Side-chain swaps in a minibinder against an Aliidiomarina DUF4810 protein

The target was a DUF4810 domain-containing protein from Aliidiomarina.

Target sequence: MKRIIILACSLLLIAGCQSTPNTYYAWGNYEDALFANYHEPEAREEELTKYLNFLESTPRNNLRFGPGLFAEAGTFMLERGDVGRAIQFYELESANWPESKPLMETLITNLKARNMQAEESTHD

Starting binder: NADVDDATILLMIIGINSRGEPGINQYIMEDGELVLLDQLDFPDDAEGFYWTVFVINEDGNLSFRRFFVPDPEDLEEEVEEVIEELVEEQ

A model of the two together, with the target as the first chain:
């Protein structure tokens, strides 16, 4: 059973179609924000701020925000303990990318239950 | 493994190609097997992988980890190890 998981991941790496640029999407500074989050603690907050501002903007040439960008913003917020903003971003991903709904709704449901408990603890 | 079967496991894998363009795969664990939910232009020439695993146990407790794996040969083993660790930590 566990080897099927790894095989599926390996098949995706091997069976990829001809690589085409994702030029139809607006990615902003996502690569820089992701890199800084893992590898550059001194740049992490600045790149995250740029990333969040990008997601609040209107992309040029009527481009869509790239798939997964709202989900990643949600996870950045979750890492920082901002459950409320994490939920908002996961809801945006679910609304903009129907393919993401099962994963996003699972996270949103869990986080809403935890957020209620966190708010109760804060008032203690 | 019964503990893994009792948890909800969500996985996101992000591959970035030589041109700096991301591709994203999303998975959910069903009956001990990862089911691909979405594949958005995942690159065949990826130079590294960021990945996130979320584990929700039967009590609803969420834990997660994020990693960068520069070598695709290491991804399979790390994903299995991290899933087991997160399940055990709960």
């Amino acid at each position: 059973m566990k080897r099927i998981i790894i095989l599926a991941c390996s098949l995706l790496l091997i069976a990829g179609c001809q690589s085409t640029p994702n030029t139809y999407y607006a990615w902003g500074n996502y690569e820089d924000a992701l890199f800084a989050n893992y590898h550059e603690p001194e740049a992490r907050e600045e790149e995250l701020t740029k990333y969040l501002n990008f997601l609040e903007s209107t992309p040029r040439n009527n481009l869509r925000f790239g798939p997964g960008l709202f989900a990643e913003a949600g996870t950045f917020m979750l890492e920082r303990g901002d459950v409320g903003r994490a939920i908002q971003f996961y809801e945006l991903e679910s609304a903009n990318w129907p393919e993401s709904k099962p994963l996003m709704e699972t996270l949103i449901t869990n986080l809403k239950a935890r957020n209620m408990q966190a708010e109760e603890s804060t008032h203690d | 493994n019964a503990d893994v079967d009792d948890a909800t496991i969500l996985l996101m894998i992000i591959g970035i190609n030589s041109r700096g363009e991301p591709g994203i795969n999303q998975y959910i664990m069903e009956d001990g097997e990862l089911v691909l939910l979405d594949q958005l232009d995942f690159p065949d020439d990826a130079e590294g992988f960021y990945w996130t695993v979320f584990v929700i146990n039967e009590d609803g407790n969420l834990s997660f980890r994020r990693f960068f794996v520069p070598d695709p040969e290491d991804l399979e083993e790390e994903v299995e190890e991290v899933i087991e660790e997160l399940v055990e930590e709960q």

All structures and binding effects here came from computation, so they are informed guesses rather than measurements.

The first candidate put G32A+G60Y into the starting binder, the initial template, and predicted affinity fell sharply. Binder G60, in strand 5, had hydrogen-bonded through its backbone to target N110, while loop residue G32 only grazed target I5. The variant could not be placed reliably on the target. Tyrosine may have been too bulky there, but either swap could have been responsible.

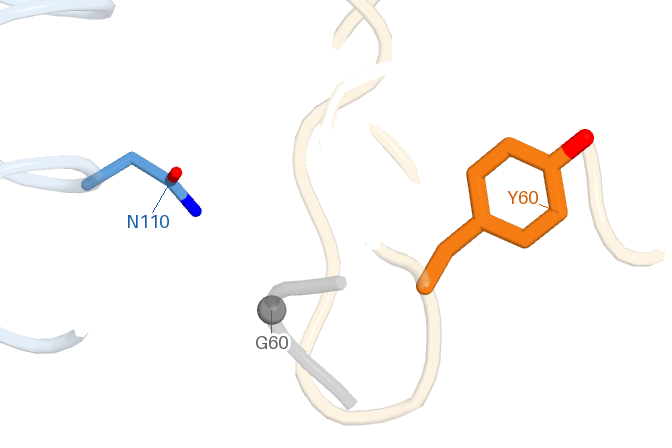
G60Y laid onto the earlier pose near target N110, with the old side chain gray, the new one orange and target residues blue. Each close-up shows one of several predicted models, with close polar atoms joined by dashes; the text counts only contacts that most of the models share.

With R19E+F54L, predicted affinity decreased. Binder F54, in strand 4, had rested against target L107, which the smaller leucine hardly reached, and the binder shifted. Loop position 19 made no lasting contact with either side chain, so poorer hydrophobic packing seemed the likelier cause.

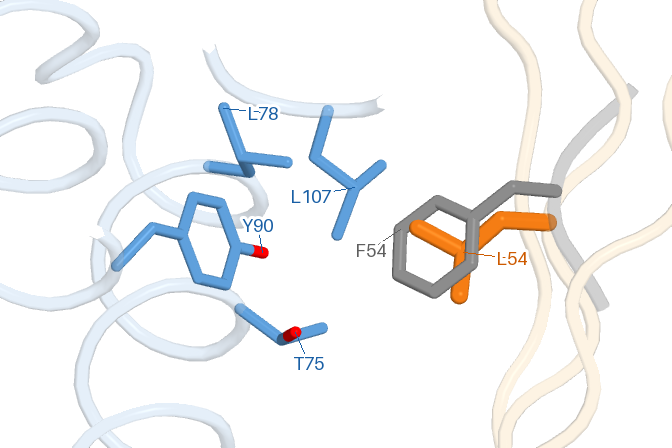
F54L with target T75, L78, Y90 and L107.

Predicted affinity dropped for E21K+R66Q. Binder R66, in strand 5, had formed salt bridges with target E72 and E79. Glutamine hydrogen-bonded to target Y38 and E72, but a neutral amide cannot supply that charge pairing, and the pose moved. Position 21 only brushed the target before and after.

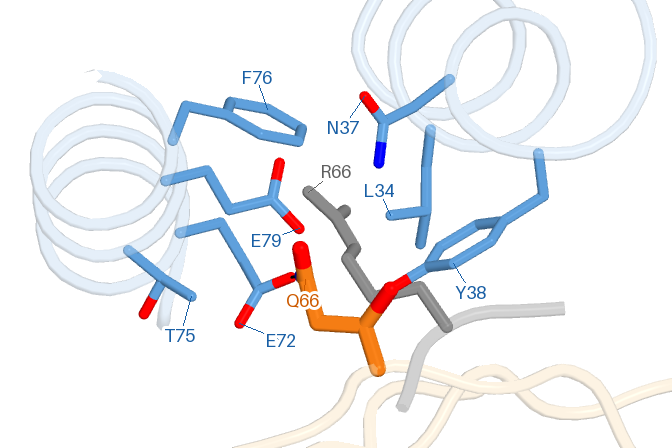
R66Q with target Y38, E72, T75 and E79.

D44P+F68L left predicted affinity about the same, and the template stayed. Binder F68, in strand 5, had leaned on target H39, which leucine scarcely met. Loop position 44 had no regular partner either way. Although the binder shifted, the aromatic contact appeared to be dispensable.

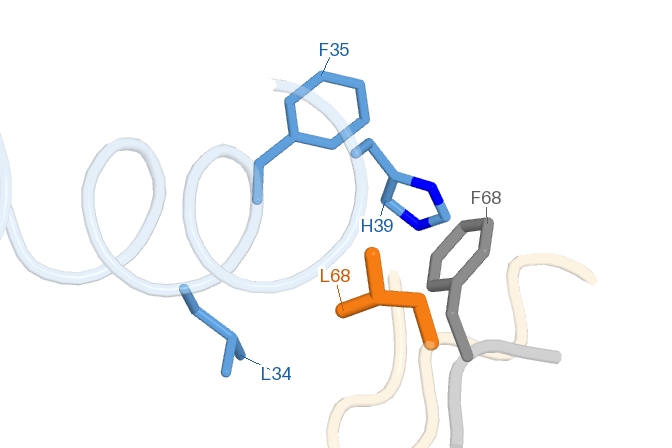
F68L with target L34, F35 and H39.

Next came R19N+R66W, and predicted affinity fell steeply. No dependable pose emerged. Binder position 19 had made no stable contact, whereas tryptophan at 66 put a large, uncharged ring where arginine had paired with two target glutamates. Lost charge and crowding were both plausible causes.

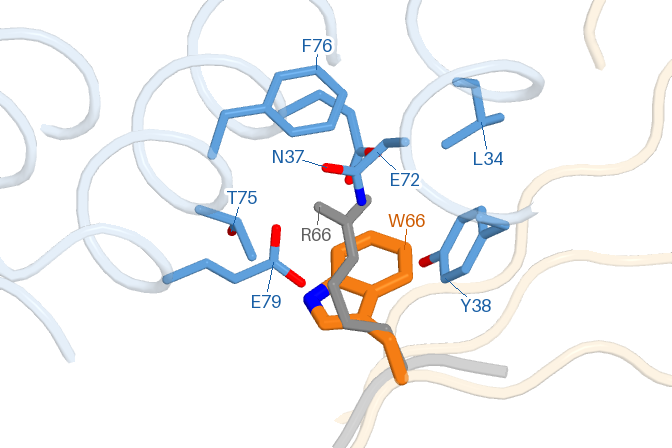
R66W laid onto the earlier pose, with target Y38, E72, T75 and E79.

For E21R+F54V, the decrease in predicted affinity was large. The binder's placement became uncertain, leaving no new contacts to interpret. Binder E21 had been marginal at the interface, so I suspect valine was too short to replace phenylalanine against target L107.

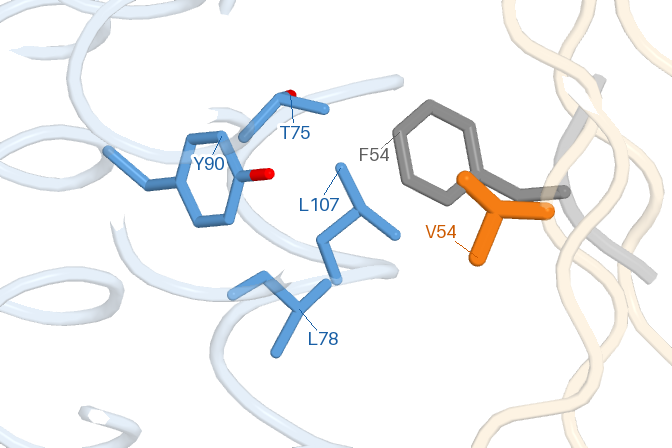
F54V laid onto the earlier pose, with target L78, Y90 and L107.

F54N+E80K lowered predicted affinity greatly and gave no trustworthy pose. Asparagine put a small polar group where the binder had met hydrophobic target L107, and lysine reversed the charge of a helix 2 residue that had touched target I6. Every replacement of F54 had now accompanied a loss, though always alongside another swap.

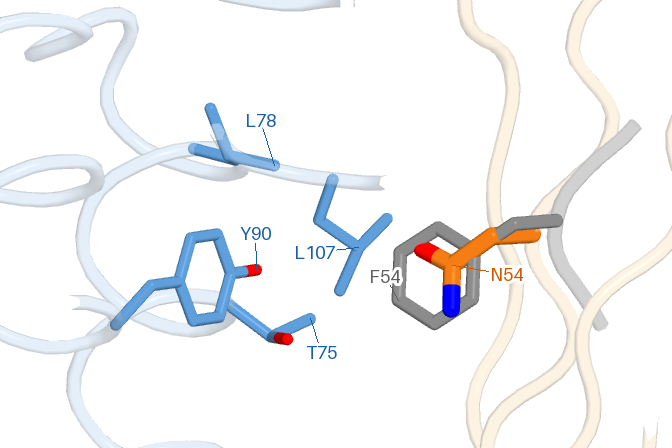
F54N with target T75, L78, Y90 and L107.

G60D+F67I raised predicted affinity and became the template. Binder D60 kept the backbone hydrogen bond to target N110, so that bond did not require glycine. Its strand 5 neighbor I67 gave up a faint contact with target Y38. As the pose shifted, binder I14 gained packing against target L34, and binder L37 against target P102. Better seating may explain the gain, but neither swap could be credited alone.

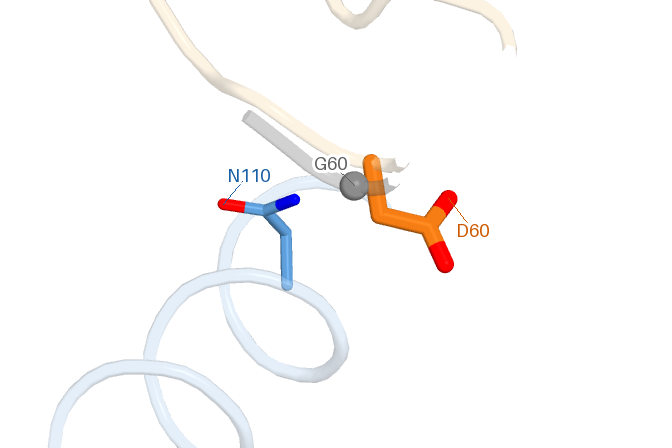
G60D with target N110.

Adding W51L+D60E increased predicted affinity, and both swaps went into the template. Binder W51, in strand 4, had lacked a consistent partner, while L51 made a backbone hydrogen bond to target Y38. Binder E60 retained the bond to target N110. Elsewhere, binder R66 gained target F76, and binder Y50 lost a hydrogen bond to target H39. Since the new bond used the backbone, leucine may have helped by letting the strand settle differently.

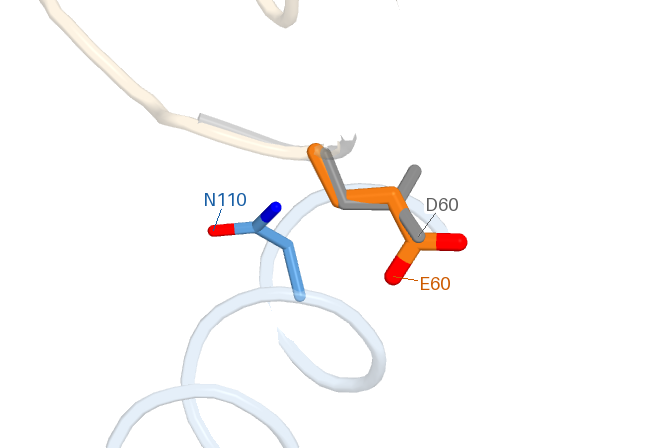
D60E with target N110.

I14M+R19E brought predicted affinity down. In binder strand 1, methionine kept isoleucine's contact with target Y30 and added target L34, while position 19 still had no firm partner. However, binder P22 lost its backbone bond to target N22, and binder M12 and L40 lost packing against target G68 and Y25, respectively. Those losses may have outweighed the extra reach.

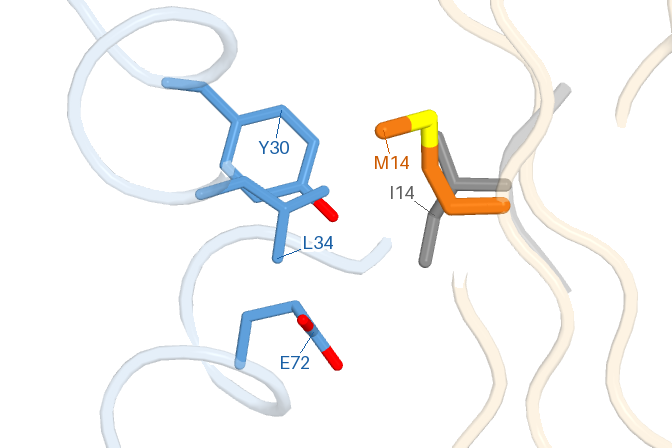
I14M with target Y30, L34 and E72.

Predicted affinity plunged with M12F+R66H. In binder strand 1, F12 kept methionine's contacts with target G68 and A71 and added E72. Binder H66 hydrogen-bonded to target Y38 and E79, but both salt bridges disappeared. Histidine is shorter than arginine and mostly neutral, so, like glutamine and tryptophan, it probably suited this acidic patch poorly.

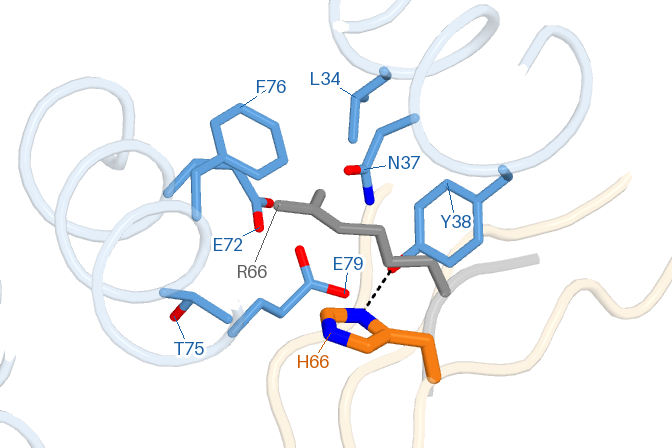
R66H with target Y38, E72, F76 and E79.

P22E+Q26G, both in binder strand 2, caused a large fall in predicted affinity. E22 packed against target W27 and Y30 but lacked proline's backbone bond to target N22. Glycine at 26 removed the hydrogen bond to target S100 and most of the contact with target L103, and the pose changed. Glycine also tends to destabilize strands, which could have added to the cost.

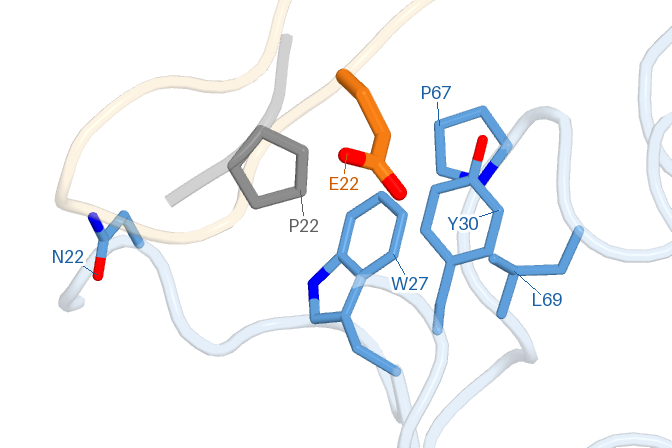
P22E with target N22, W27 and Y30.

After G32L+Y50V, predicted affinity decreased. Binder Y50, in strand 4, had spanned target L34 and Y38, whereas valine reached only L34. Position 32 had no persistent contact before or after. The binder moved, and its L40 left target Y25 and W27. The larger ring had presumably helped hold the sheet in place.

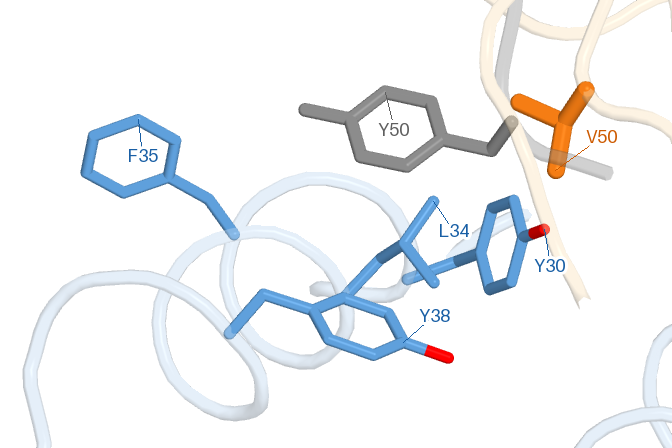
Y50V with target Y30, L34, F35 and Y38.

The candidate D41M+I56H showed a steep drop in predicted affinity. Binder loop residue D41 had hydrogen-bonded to the backbone of target Q18, while methionine lay against target S19 and N22 instead. Binder H56, in strand 4, still touched target N110 as isoleucine had. The pose shifted, and the backbone bonds from binder L51 and E60 vanished, so the loss of several polar anchors may have been the cause.

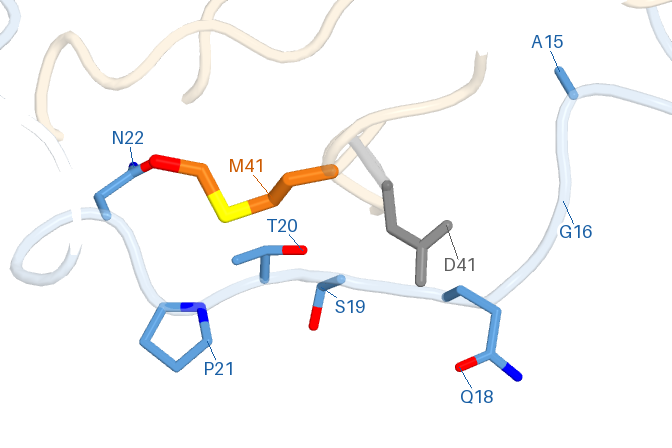
D41M with target Q18, S19 and N22.

Predicted affinity held roughly steady with L37M+E60S, which was not carried forward. In binder strand 3, methionine lost leucine's packing against target P102 and L103. Binder S60 made backbone hydrogen bonds with both target N110 and R114, which may have compensated. Position 60 evidently did not need a negative charge.

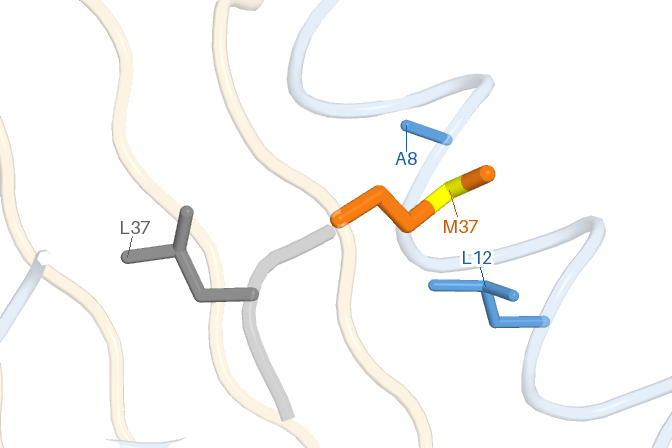
L37M with the old binder laid onto the new pose, near target A8 and L12.

I14A+P22E produced little change in predicted affinity, so the template stood. Binder A14 still reached target Y30. Binder E22 packed against target W27, Y30 and E31, at the price of bringing like charges together and losing the bond to target N22. Binder Q26 gained a hydrogen bond to target E93. Since P22E was tolerated here, Q26G became the stronger suspect in the earlier pairing.

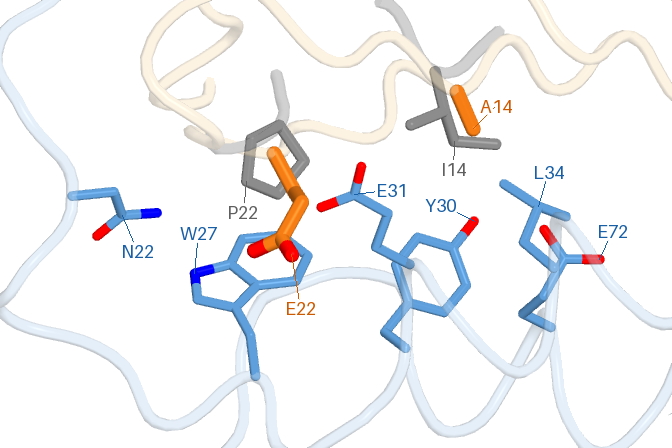
P22E and I14A with target W27, Y30, E31 and L34.

With M12F+F49E, predicted affinity was essentially unchanged, and neither swap was kept. Binder F12 traded target G68 and A71 for L103 and M104, a hydrophobic surface suited to a ring. Position 49, in strand 4, made no regular contact either way. This pointed toward R66H as the main cost in M12F+R66H, although the ring sat differently there.

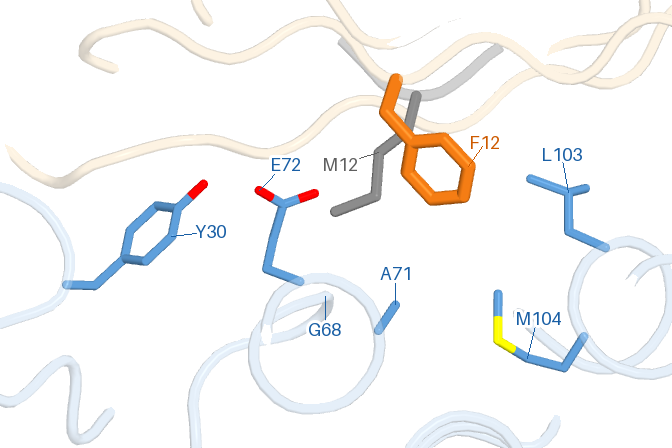
M12F with target G68, A71, L103 and M104.

L62Q+E76V sent predicted affinity far lower. Binder L62, in strand 5, had nestled against target L107 and L111, and glutamine kept only L111. In binder helix 2, position 76 lost slight contacts with target I6 and C9. A polar amide was probably a poor match for the two leucines.

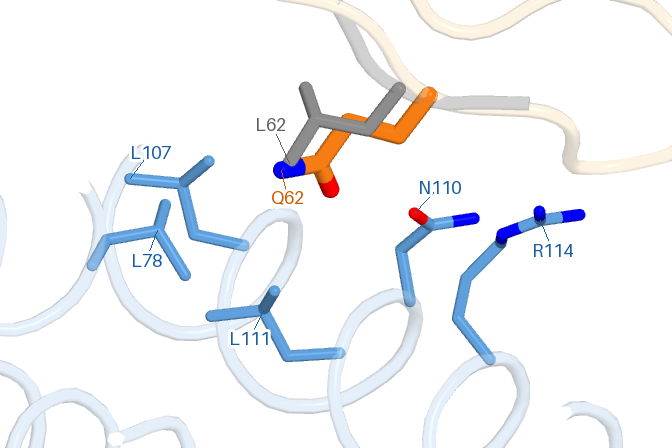
L62Q with target L78, L107 and L111.

Predicted affinity decreased sharply for Y27V+L62N. Binder N62 hydrogen-bonded to target N110 but lost both leucine contacts. Position 27, in strand 2, had only skimmed the target and still did. As with glutamine, the result suggested that position 62 needed hydrophobic packing, which a hydrogen bond did not replace.

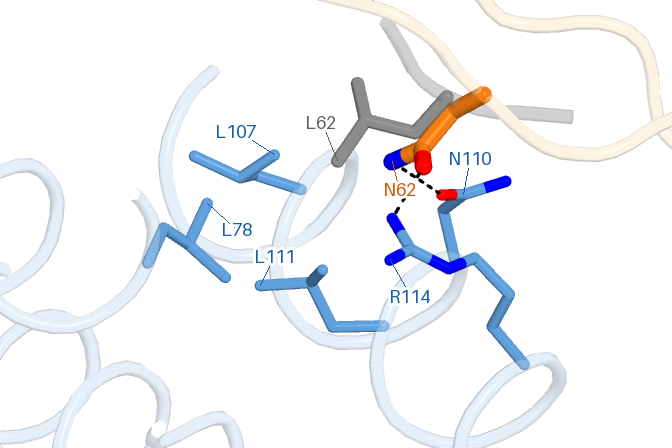
L62N with target L107, N110 and L111.

The best design overall was the template made by W51L+D60E, which differed from the start by W51L+G60E+F67I. Its predicted affinity was far higher than the starting binder's, and its interface was modelled with confidence.

Final binder: NADVDDATILLMIIGINSRGEPGINQYIMEDGELVLLDQLDFPDDAEGFYLTVFVINEDENLSFRRIFVPDPEDLEEEVEEVIEELVEEQ

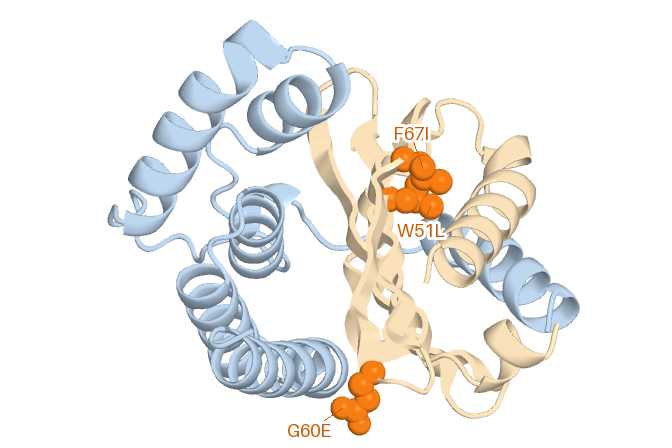
The final complex, with the target pale blue, the binder pale orange and side chains that differ from the start as orange spheres.

The predictions favored a binder that laid a largely hydrophobic sheet across the target's helices. Binder F54 and L62 covered the patch around target L107 and L111, supported by binder L10 and F64, and binder Y50 covered target L34 and Y38. Arginine was preferred at binder position 66, between target E72 and E79. Polar anchors ran from binder Q26 to target S100, binder D41 to target Q18, and the backbones of binder L51 and E60 to target Y38 and N110. Position 60 accepted aspartate, glutamate or serine, and binder positions 12, 14, 22, 37 and 68 allowed some variation.

Because the swaps came in pairs, the cautions are inferences too. On the binder, the predictions argued against shrinking F54 or Y50, making L62 polar, removing the charge at 66 and, less certainly, placing glycine at 26, methionine at 41, histidine at 56 or tyrosine at 60.